Interviewer: The target is a very short patch repair endonuclease from Pseudomonadota, and the starting design is a 79-residue minibinder.

Target sequence: MVDHVSKTKRSEMMRLVRRNGSSAELVVRRLVWTMGYRYRLNVKRLPGSPDLVFPGRRKVIFVHGCFWHGHPHCSKSRLPKTNIPYWEEKIRMNRARDERVAAELARDGWGVLVIWQCEQRDPEALAKKVEAFLRPE

Starting design: MDDEEIEKLISAIQEFVDAINSPSPEEIEIYKRMARKLRALVTSPEMKAIIDLALELADDFDIRYEAVEELKKLLEELQ

How does the binder sit?

Designer: The structures and binding effects I describe come from a model, so experiments might show something different. The binder uses its third and fourth helices. On helix 3, Leu53 rests against the target's Phe67, Trp68, Pro80 and Trp87, with Ala49 and Ile50 extending this nonpolar patch. On helix 4, Phe61 lies against the target's Ser23, while Asp62 hydrogen-bonds to that serine and the target's Gln117. Farther along, the binder's Glu70 forms a salt bridge with the target's Lys90.

Interviewer: What does E66N, on helix 4, do?

Designer: It is predicted to be harmful, so the starting design remains the template for further edits. The binder's Glu66 both lies against the target's Trp68 and hydrogen-bonds to it. The shorter, neutral asparagine keeps only the packing. The missing bond may contribute, though the pose also shifts.

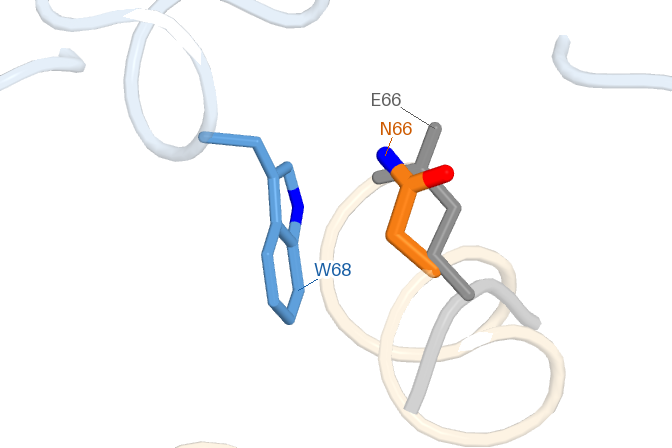
E66N beside the target's Trp68, with the old side chain gray, the new one orange and target residues blue. These views use one predicted model apiece and draw its polar contacts as dashes; the text counts only contacts that most of the models share.

Interviewer: How about A49M/E56G/D60S?

Designer: This mutant is expected to be a far weaker binder, and the model cannot place it confidently. In the template, Ala49 fits against the target's Asn83 and Tyr86, Glu56 hydrogen-bonds to the backbone of its Lys81, and Asp60 pairs with its Lys76. Added bulk or either lost acid could be responsible.

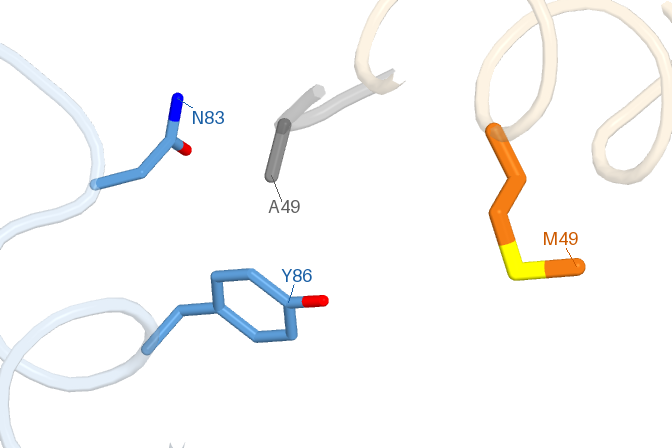
A49M laid onto the template's pose, with the target's Asn83 and Tyr86.

Interviewer: And F61D, at the start of helix 4?

Designer: That edit is computed to be favorable, and the mutant becomes the template. Where phenylalanine only leaned on the target's Ser23, aspartate hydrogen-bonds to both its side chain and its backbone. The pose shifts: the binder's Asp62 gives up its bonds to the target's Ser23 and Gln117, and Asp60 picks up Gln117. A short carboxylate seems to suit this polar spot better than an aromatic ring.

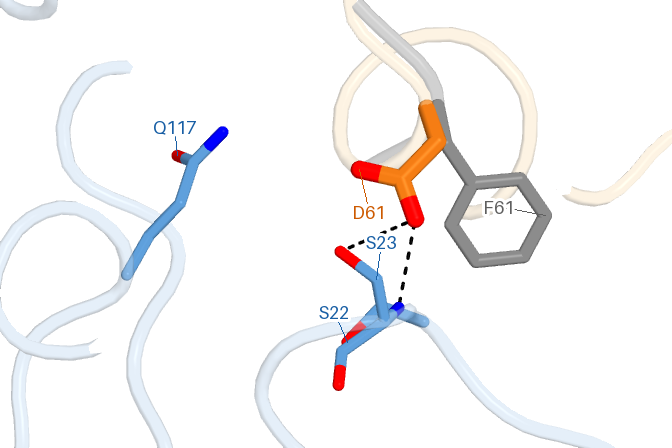
F61D with the target's Ser22, Ser23 and Gln117.

Interviewer: What happens with E66G?

Designer: It is expected to hurt. In this template Glu66 simply packs against the target's Trp68, and glycine hardly reaches it. The binder's Ile63 and the backbone of Asp62 meet that ring in a shifted pose, apparently without compensating. Glycine also tends to loosen helices.

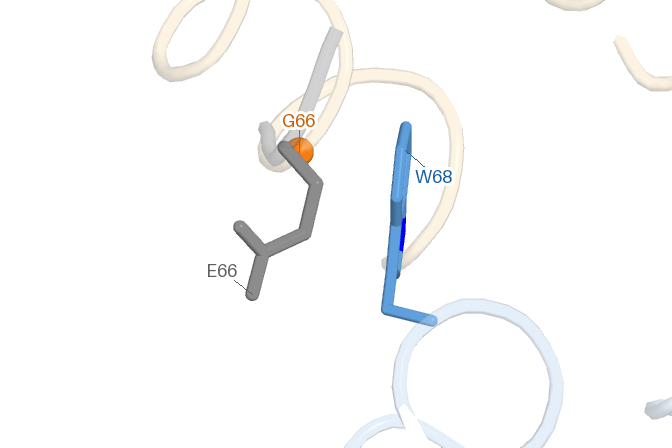
E66G beside the target's Trp68.

Interviewer: What about D61E/E66D/E69S, all on helix 4?

Designer: Together they are predicted to destabilize the complex greatly. Glu61 keeps aspartate's charge but, one carbon longer, loses both bonds to the target's Ser23 as the pose shifts. Asp66 gains a hydrogen bond to the target's Trp68, and position 69 has no lasting contact either way. I suspect reach matters at 61, though that edit isn't isolated.

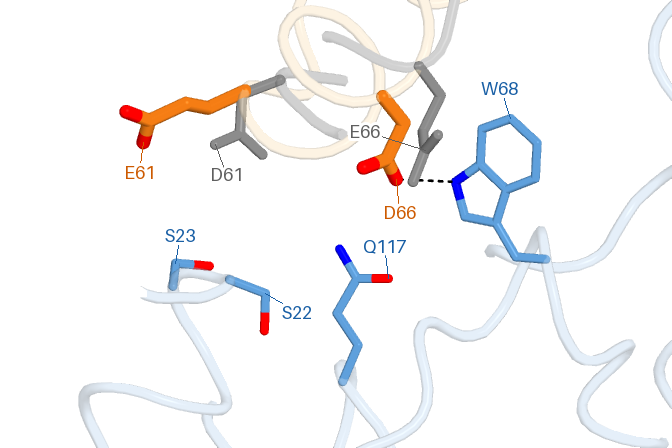
D61E and E66D with the target's Ser22, Ser23, Trp68 and Gln117.

Interviewer: How does Q14R/E56W/E69I fare?

Designer: It is computed to be highly unfavorable, and no reliable pose emerges. Of the three binder residues replaced, only Glu56 has a steady hold, lying along the target's Pro80 and Lys81 and bonding to the latter's backbone. A bulky tryptophan may fit that loop poorly, but the other edits could contribute.

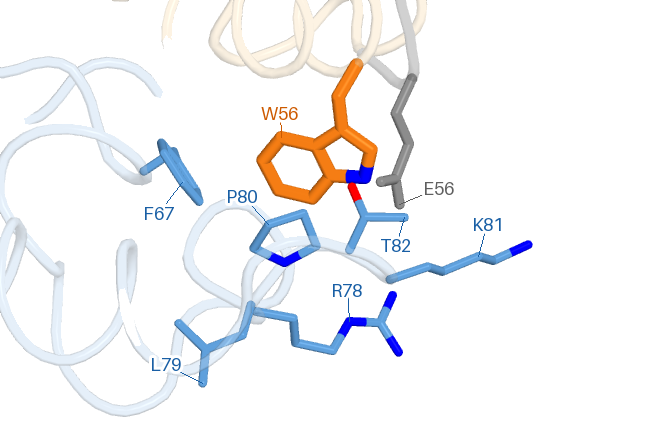
E56W laid onto the template's pose, with the target's Phe67 and Arg78 through Thr82.

Interviewer: And D18N/D61T/E76K?

Designer: A much weaker binder is expected. Threonine at 61, branched and uncharged, keeps neither of aspartate's bonds to the target's Ser23. In the shifted pose, the binder's Asn18 loses a faint contact with the target's Leu16, and its new Lys76 just grazes the target's Met14. Losing the serine bonds is a plausible cause, though not a proven one.

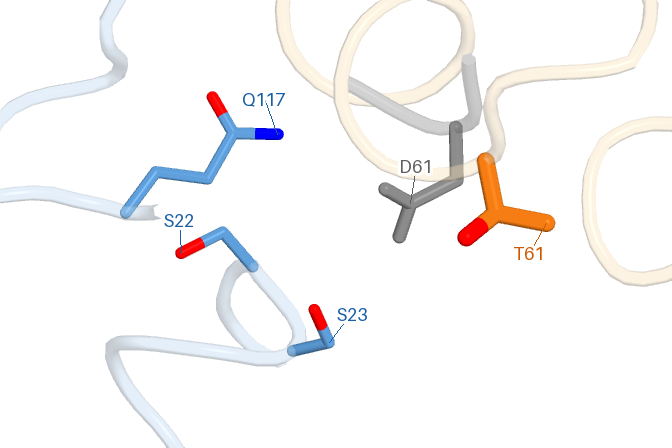
D61T with the target's Ser22, Ser23 and Gln117.

Interviewer: What does I50L do on helix 3?

Designer: It is predicted to destabilize the complex. The template's Ile50 packs against the target's Tyr86 and Trp87. Leucine keeps Trp87 but trades Tyr86 for Trp68, and the pose shifts. The two side chains are the same size and both nonpolar, so I infer that these rings are sensitive to where the chain branches.

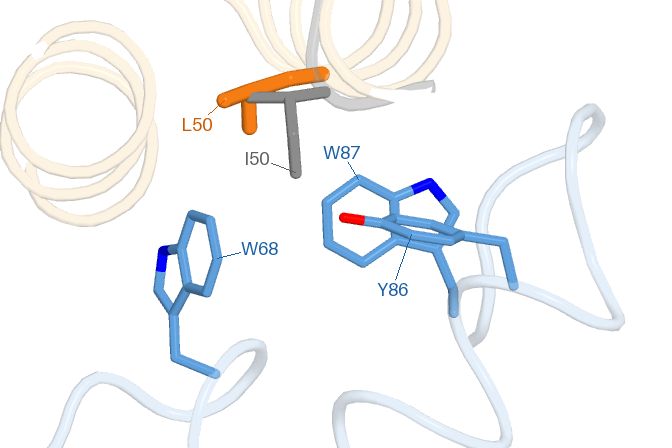
I50L among the target's Trp68, Tyr86 and Trp87.

Interviewer: What about Q79E, at the binder's C-terminus?

Designer: This edit is expected to hurt. Neither glutamine nor glutamate holds on to the target there. The pose shifts with the added negative charge, but the contacts don't explain the result.

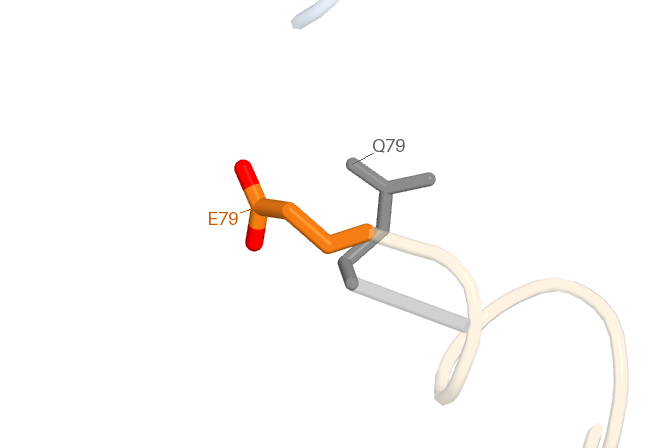
Q79E, with no target residue close enough to be drawn.

Interviewer: And E7R, on helix 1?

Designer: It is predicted to be harmless, with no real gain, so the template still carries only F61D. Neither side chain makes steady contact with the target, which may be why reversing the charge matters so little.

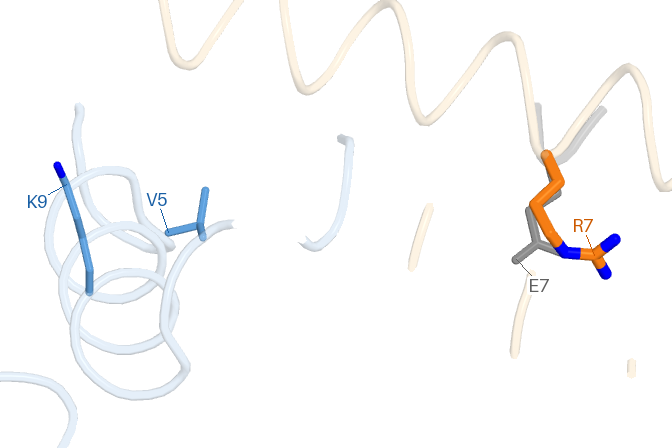
E7R with the target's Val5 and Lys9.

Interviewer: How does D3E/L57R/Y65R come out?

Designer: The mutant is expected to be a stronger binder, and all three edits enter the template. Leu57, in the loop after helix 3, had no lasting contact. Arginine there hydrogen-bonds to the backbone of the target's Arg78 and Leu79, despite the like charge of Arg78 nearby. Arg65 lies against the target's Gly21 and Ser22, which Tyr65 no longer held in the preceding template. Position 3 stays clear of the target. The long reach of the arginines may explain the gain, but the pose shifts and no single edit can take the credit.

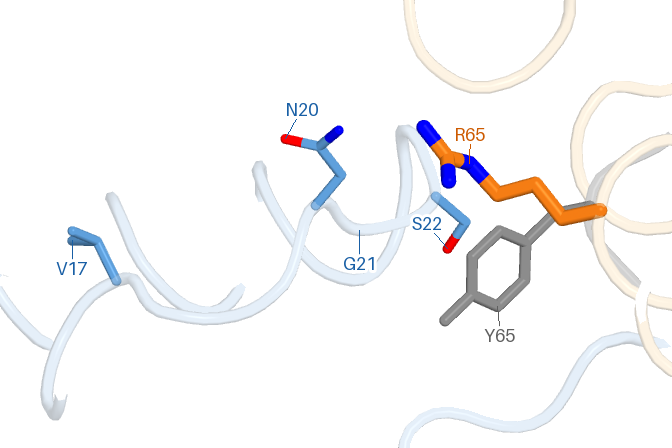
Y65R with the target's Val17, Asn20, Gly21 and Ser22.

Interviewer: What about D18E, on helix 1?

Designer: It is computed to be unfavorable. The binder's Asp18 only brushes the target's Asn20, and the longer glutamate brushes its Leu16 instead as the pose shifts. Such faint contacts offer no clear explanation.

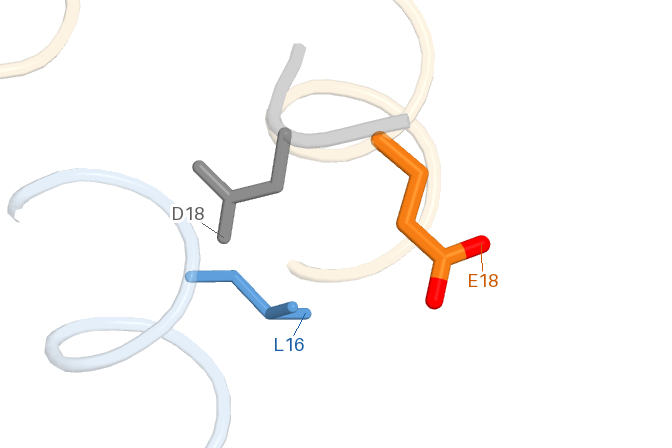
D18E near the target's Leu16.

Interviewer: And E66R/E76G/Q79E?

Designer: That combination is predicted to be very harmful. Arg66 packs against the target's Trp68 as glutamate did, while the binder's Gly76 and Glu79 only skim the target's Met14 and Arg10. The pose shifts, helix 1 meets the target's Lys9, and the binder's Glu70 stops packing against Lys90. Q79E was unfavorable alone and glycine may weaken helix 4, so the blame need not fall on Arg66.

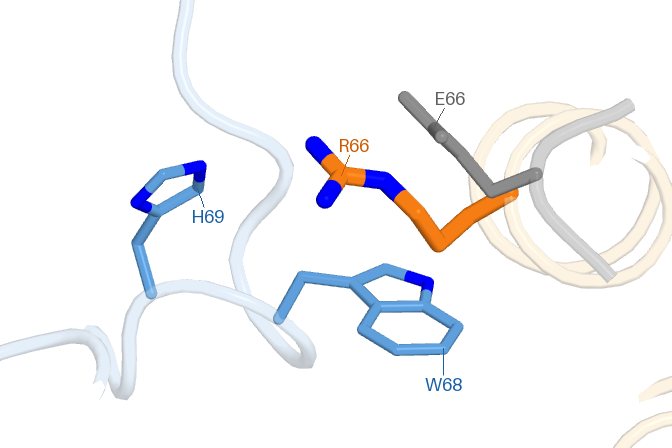
E66R with the target's Trp68 and His69.

Interviewer: What happens with N21S/R57L/R65Y?

Designer: It is expected to be a weaker binder. Leu57 cannot make arginine's bonds to the target's Arg78 and Leu79 backbone, and only grazes its Phe67. Tyr65 keeps the target's Gly21 but loses Ser22, and the binder's Ser21 drops the faint contacts asparagine had. This supports keeping the arginines as a pair, without separating them from each other or from N21S.

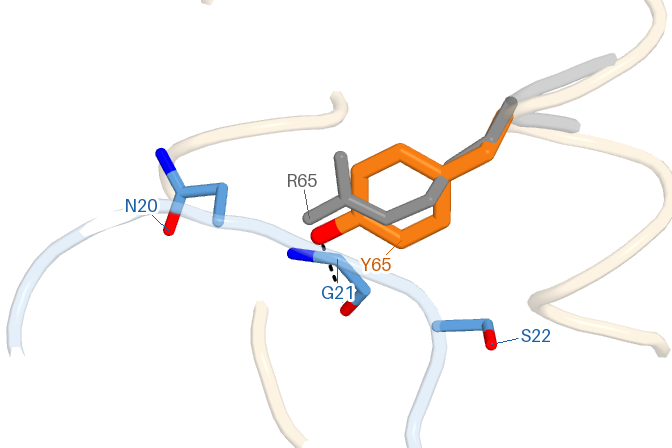
R65Y with the target's Asn20, Gly21 and Ser22.

Interviewer: How about D62M/E66R/V68I?

Designer: These edits are predicted to be harmless overall but no improvement, so they aren't kept. Asp62 packs against the target's Gly65, and the longer methionine also reaches its His64 and Gln117. Arg66 stays on the target's Trp68 and adds a hydrogen bond to its His69. The binder's position 68 has no steady contact either way, and Glu70 loses its packing on the target's Lys90. Gains and losses may cancel.

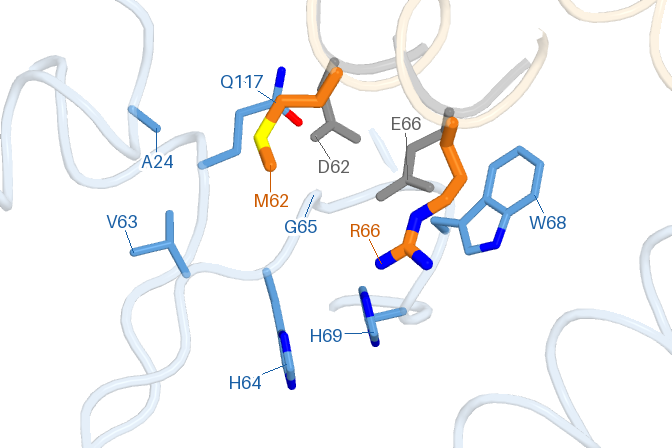
D62M and E66R with target residues including His64, Gly65, Trp68, His69 and Gln117.

Interviewer: And I50V/D60L/E66V?

Designer: They are expected to hurt badly, and the binder adopts a different pose. The smaller Val50 leaves the target's Tyr86 and lies against its Phe67, Trp68 and Trp87. Leu60 cannot make aspartate's hydrogen bond to the target's Gln117, while Val66 still touches Trp68. Changing nonpolar fit and removing a polar anchor together may be what unseats the binder.

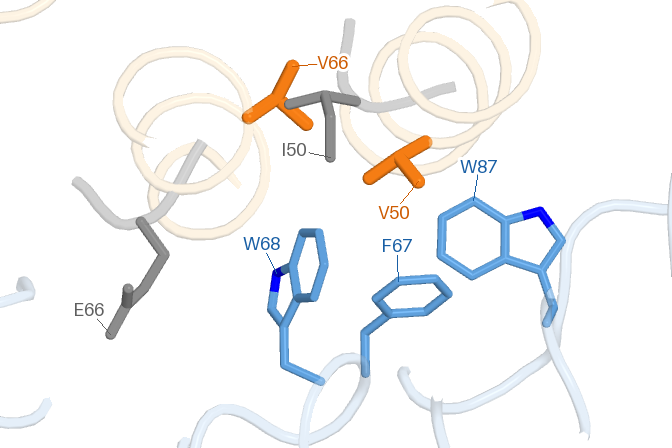
I50V and E66V with the target's Phe67, Trp68 and Trp87.

Interviewer: What does D52V/E66Q/E70M do?

Designer: It is computed to be unfavorable. Valine at 52 loses aspartate's hydrogen bond to the target's Asn83, and methionine at 70 loses the salt bridge to its Lys90. Met70 and Gln66 both still lie against the target's Trp68. Nonpolar side chains seem poor replacements for those two polar links, even though the binder's Glu46 gains a bond to the target's Tyr86.

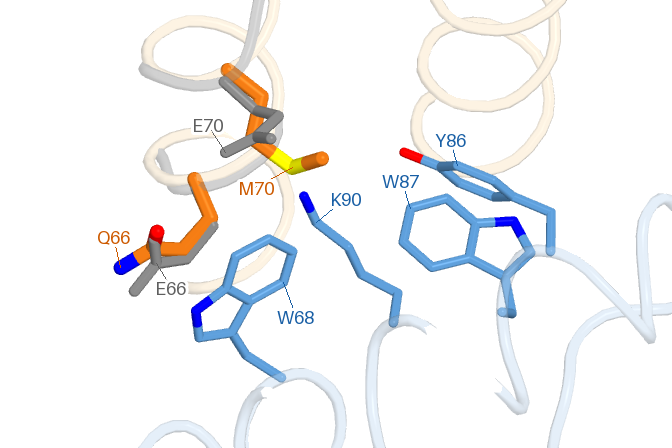
E70M and E66Q with the target's Trp68, Tyr86, Trp87 and Lys90.

Interviewer: What about K72L, on helix 4?

Designer: The edit is predicted to be harmful. The binder's Lys72 has no lasting contact, whereas leucine packs against the target's Met13 and Met14, and helix 1 gains contacts with the target's Val2, Ser6 and Lys9. These additions don't explain the decline, but they show that touching more of the target need not help.

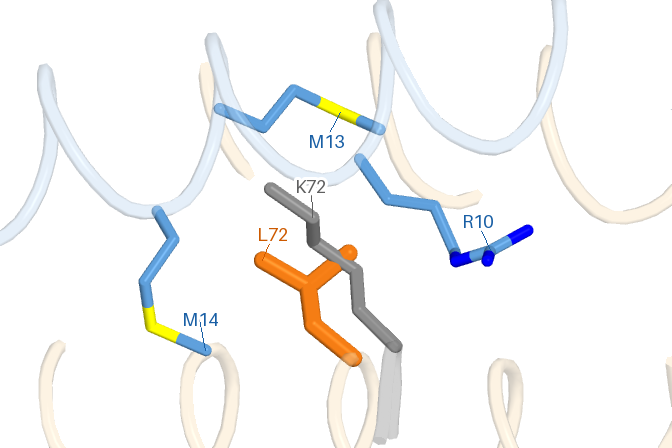
K72L with the target's Arg10, Met13 and Met14.

Interviewer: And D18E/L53E/D62S?

Designer: This mutant is predicted to destabilize the complex. Glu53 still reaches the target's Phe67, Pro80 and Trp87, but it loses Trp68 and brings a charge into nonpolar surroundings. The binder's Glu56 also lets go of the target's Pro80 and Lys81, while Ser62 and Glu18 make only glancing contacts. The misplaced charge is a plausible cause, though D18E was already unfavorable alone.

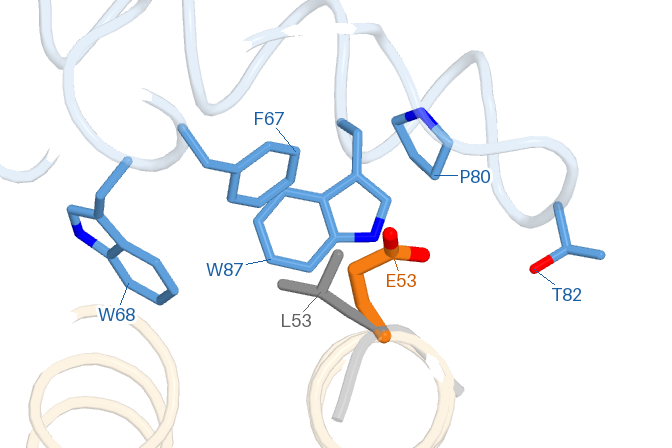
L53E among the target's Phe67, Trp68, Pro80, Thr82 and Trp87.

Interviewer: Which design comes out best overall?

Designer: The template carrying D3E/L57R/F61D/Y65R. It is expected to be a far stronger binder than the starting design, and its interface is predicted with confidence.

Final design: MDEEEIEKLISAIQEFVDAINSPSPEEIEIYKRMARKLRALVTSPEMKAIIDLALERADDDDIRREAVEELKKLLEELQ

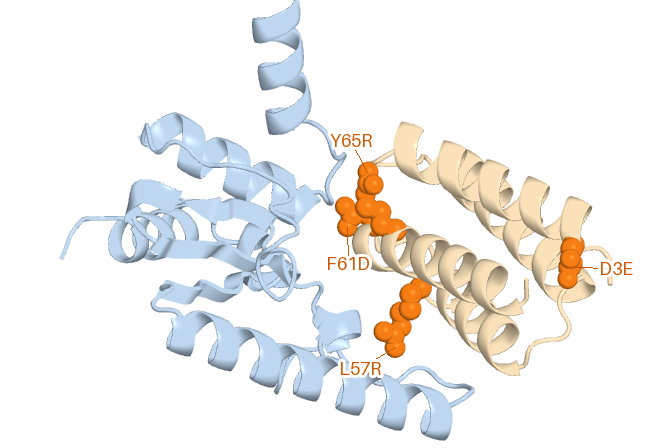
The whole final complex, with the target pale blue, the binder pale orange and the side chains that differ from the start as orange spheres.

Interviewer: So what does this target want from a binder?

Designer: The predictions favor a nonpolar center with polar anchors around it. The binder's Ala49, Ile50, Leu53 and Ile63 cover the target's patch of Phe67, Trp68, Pro80, Tyr86 and Trp87, with isoleucine preferred to leucine at 50. The clearest single gain is a short aspartate at 61, bonding to the target's Ser23. Arginines at 57 and 65 are favored as a pair, reaching the target's loops at Arg78 and Gly21.

The best design also keeps acids at 52, 56, 60 and 70, facing the target's Asn83, Lys81, Gln117 and Lys90, although none was changed alone. Position 66 appears to need enough length to cover the target's Trp68. Glutamate serves, and arginine is tolerated in one combination.

The predictions argue against glycine or asparagine at 66 and, less firmly because those edits came in groups, against charge at 53, glutamate or threonine at 61, and nonpolar replacements for the acidic anchors. Extra contacts with the target's N-terminal stretch bring no predicted benefit in these mutants.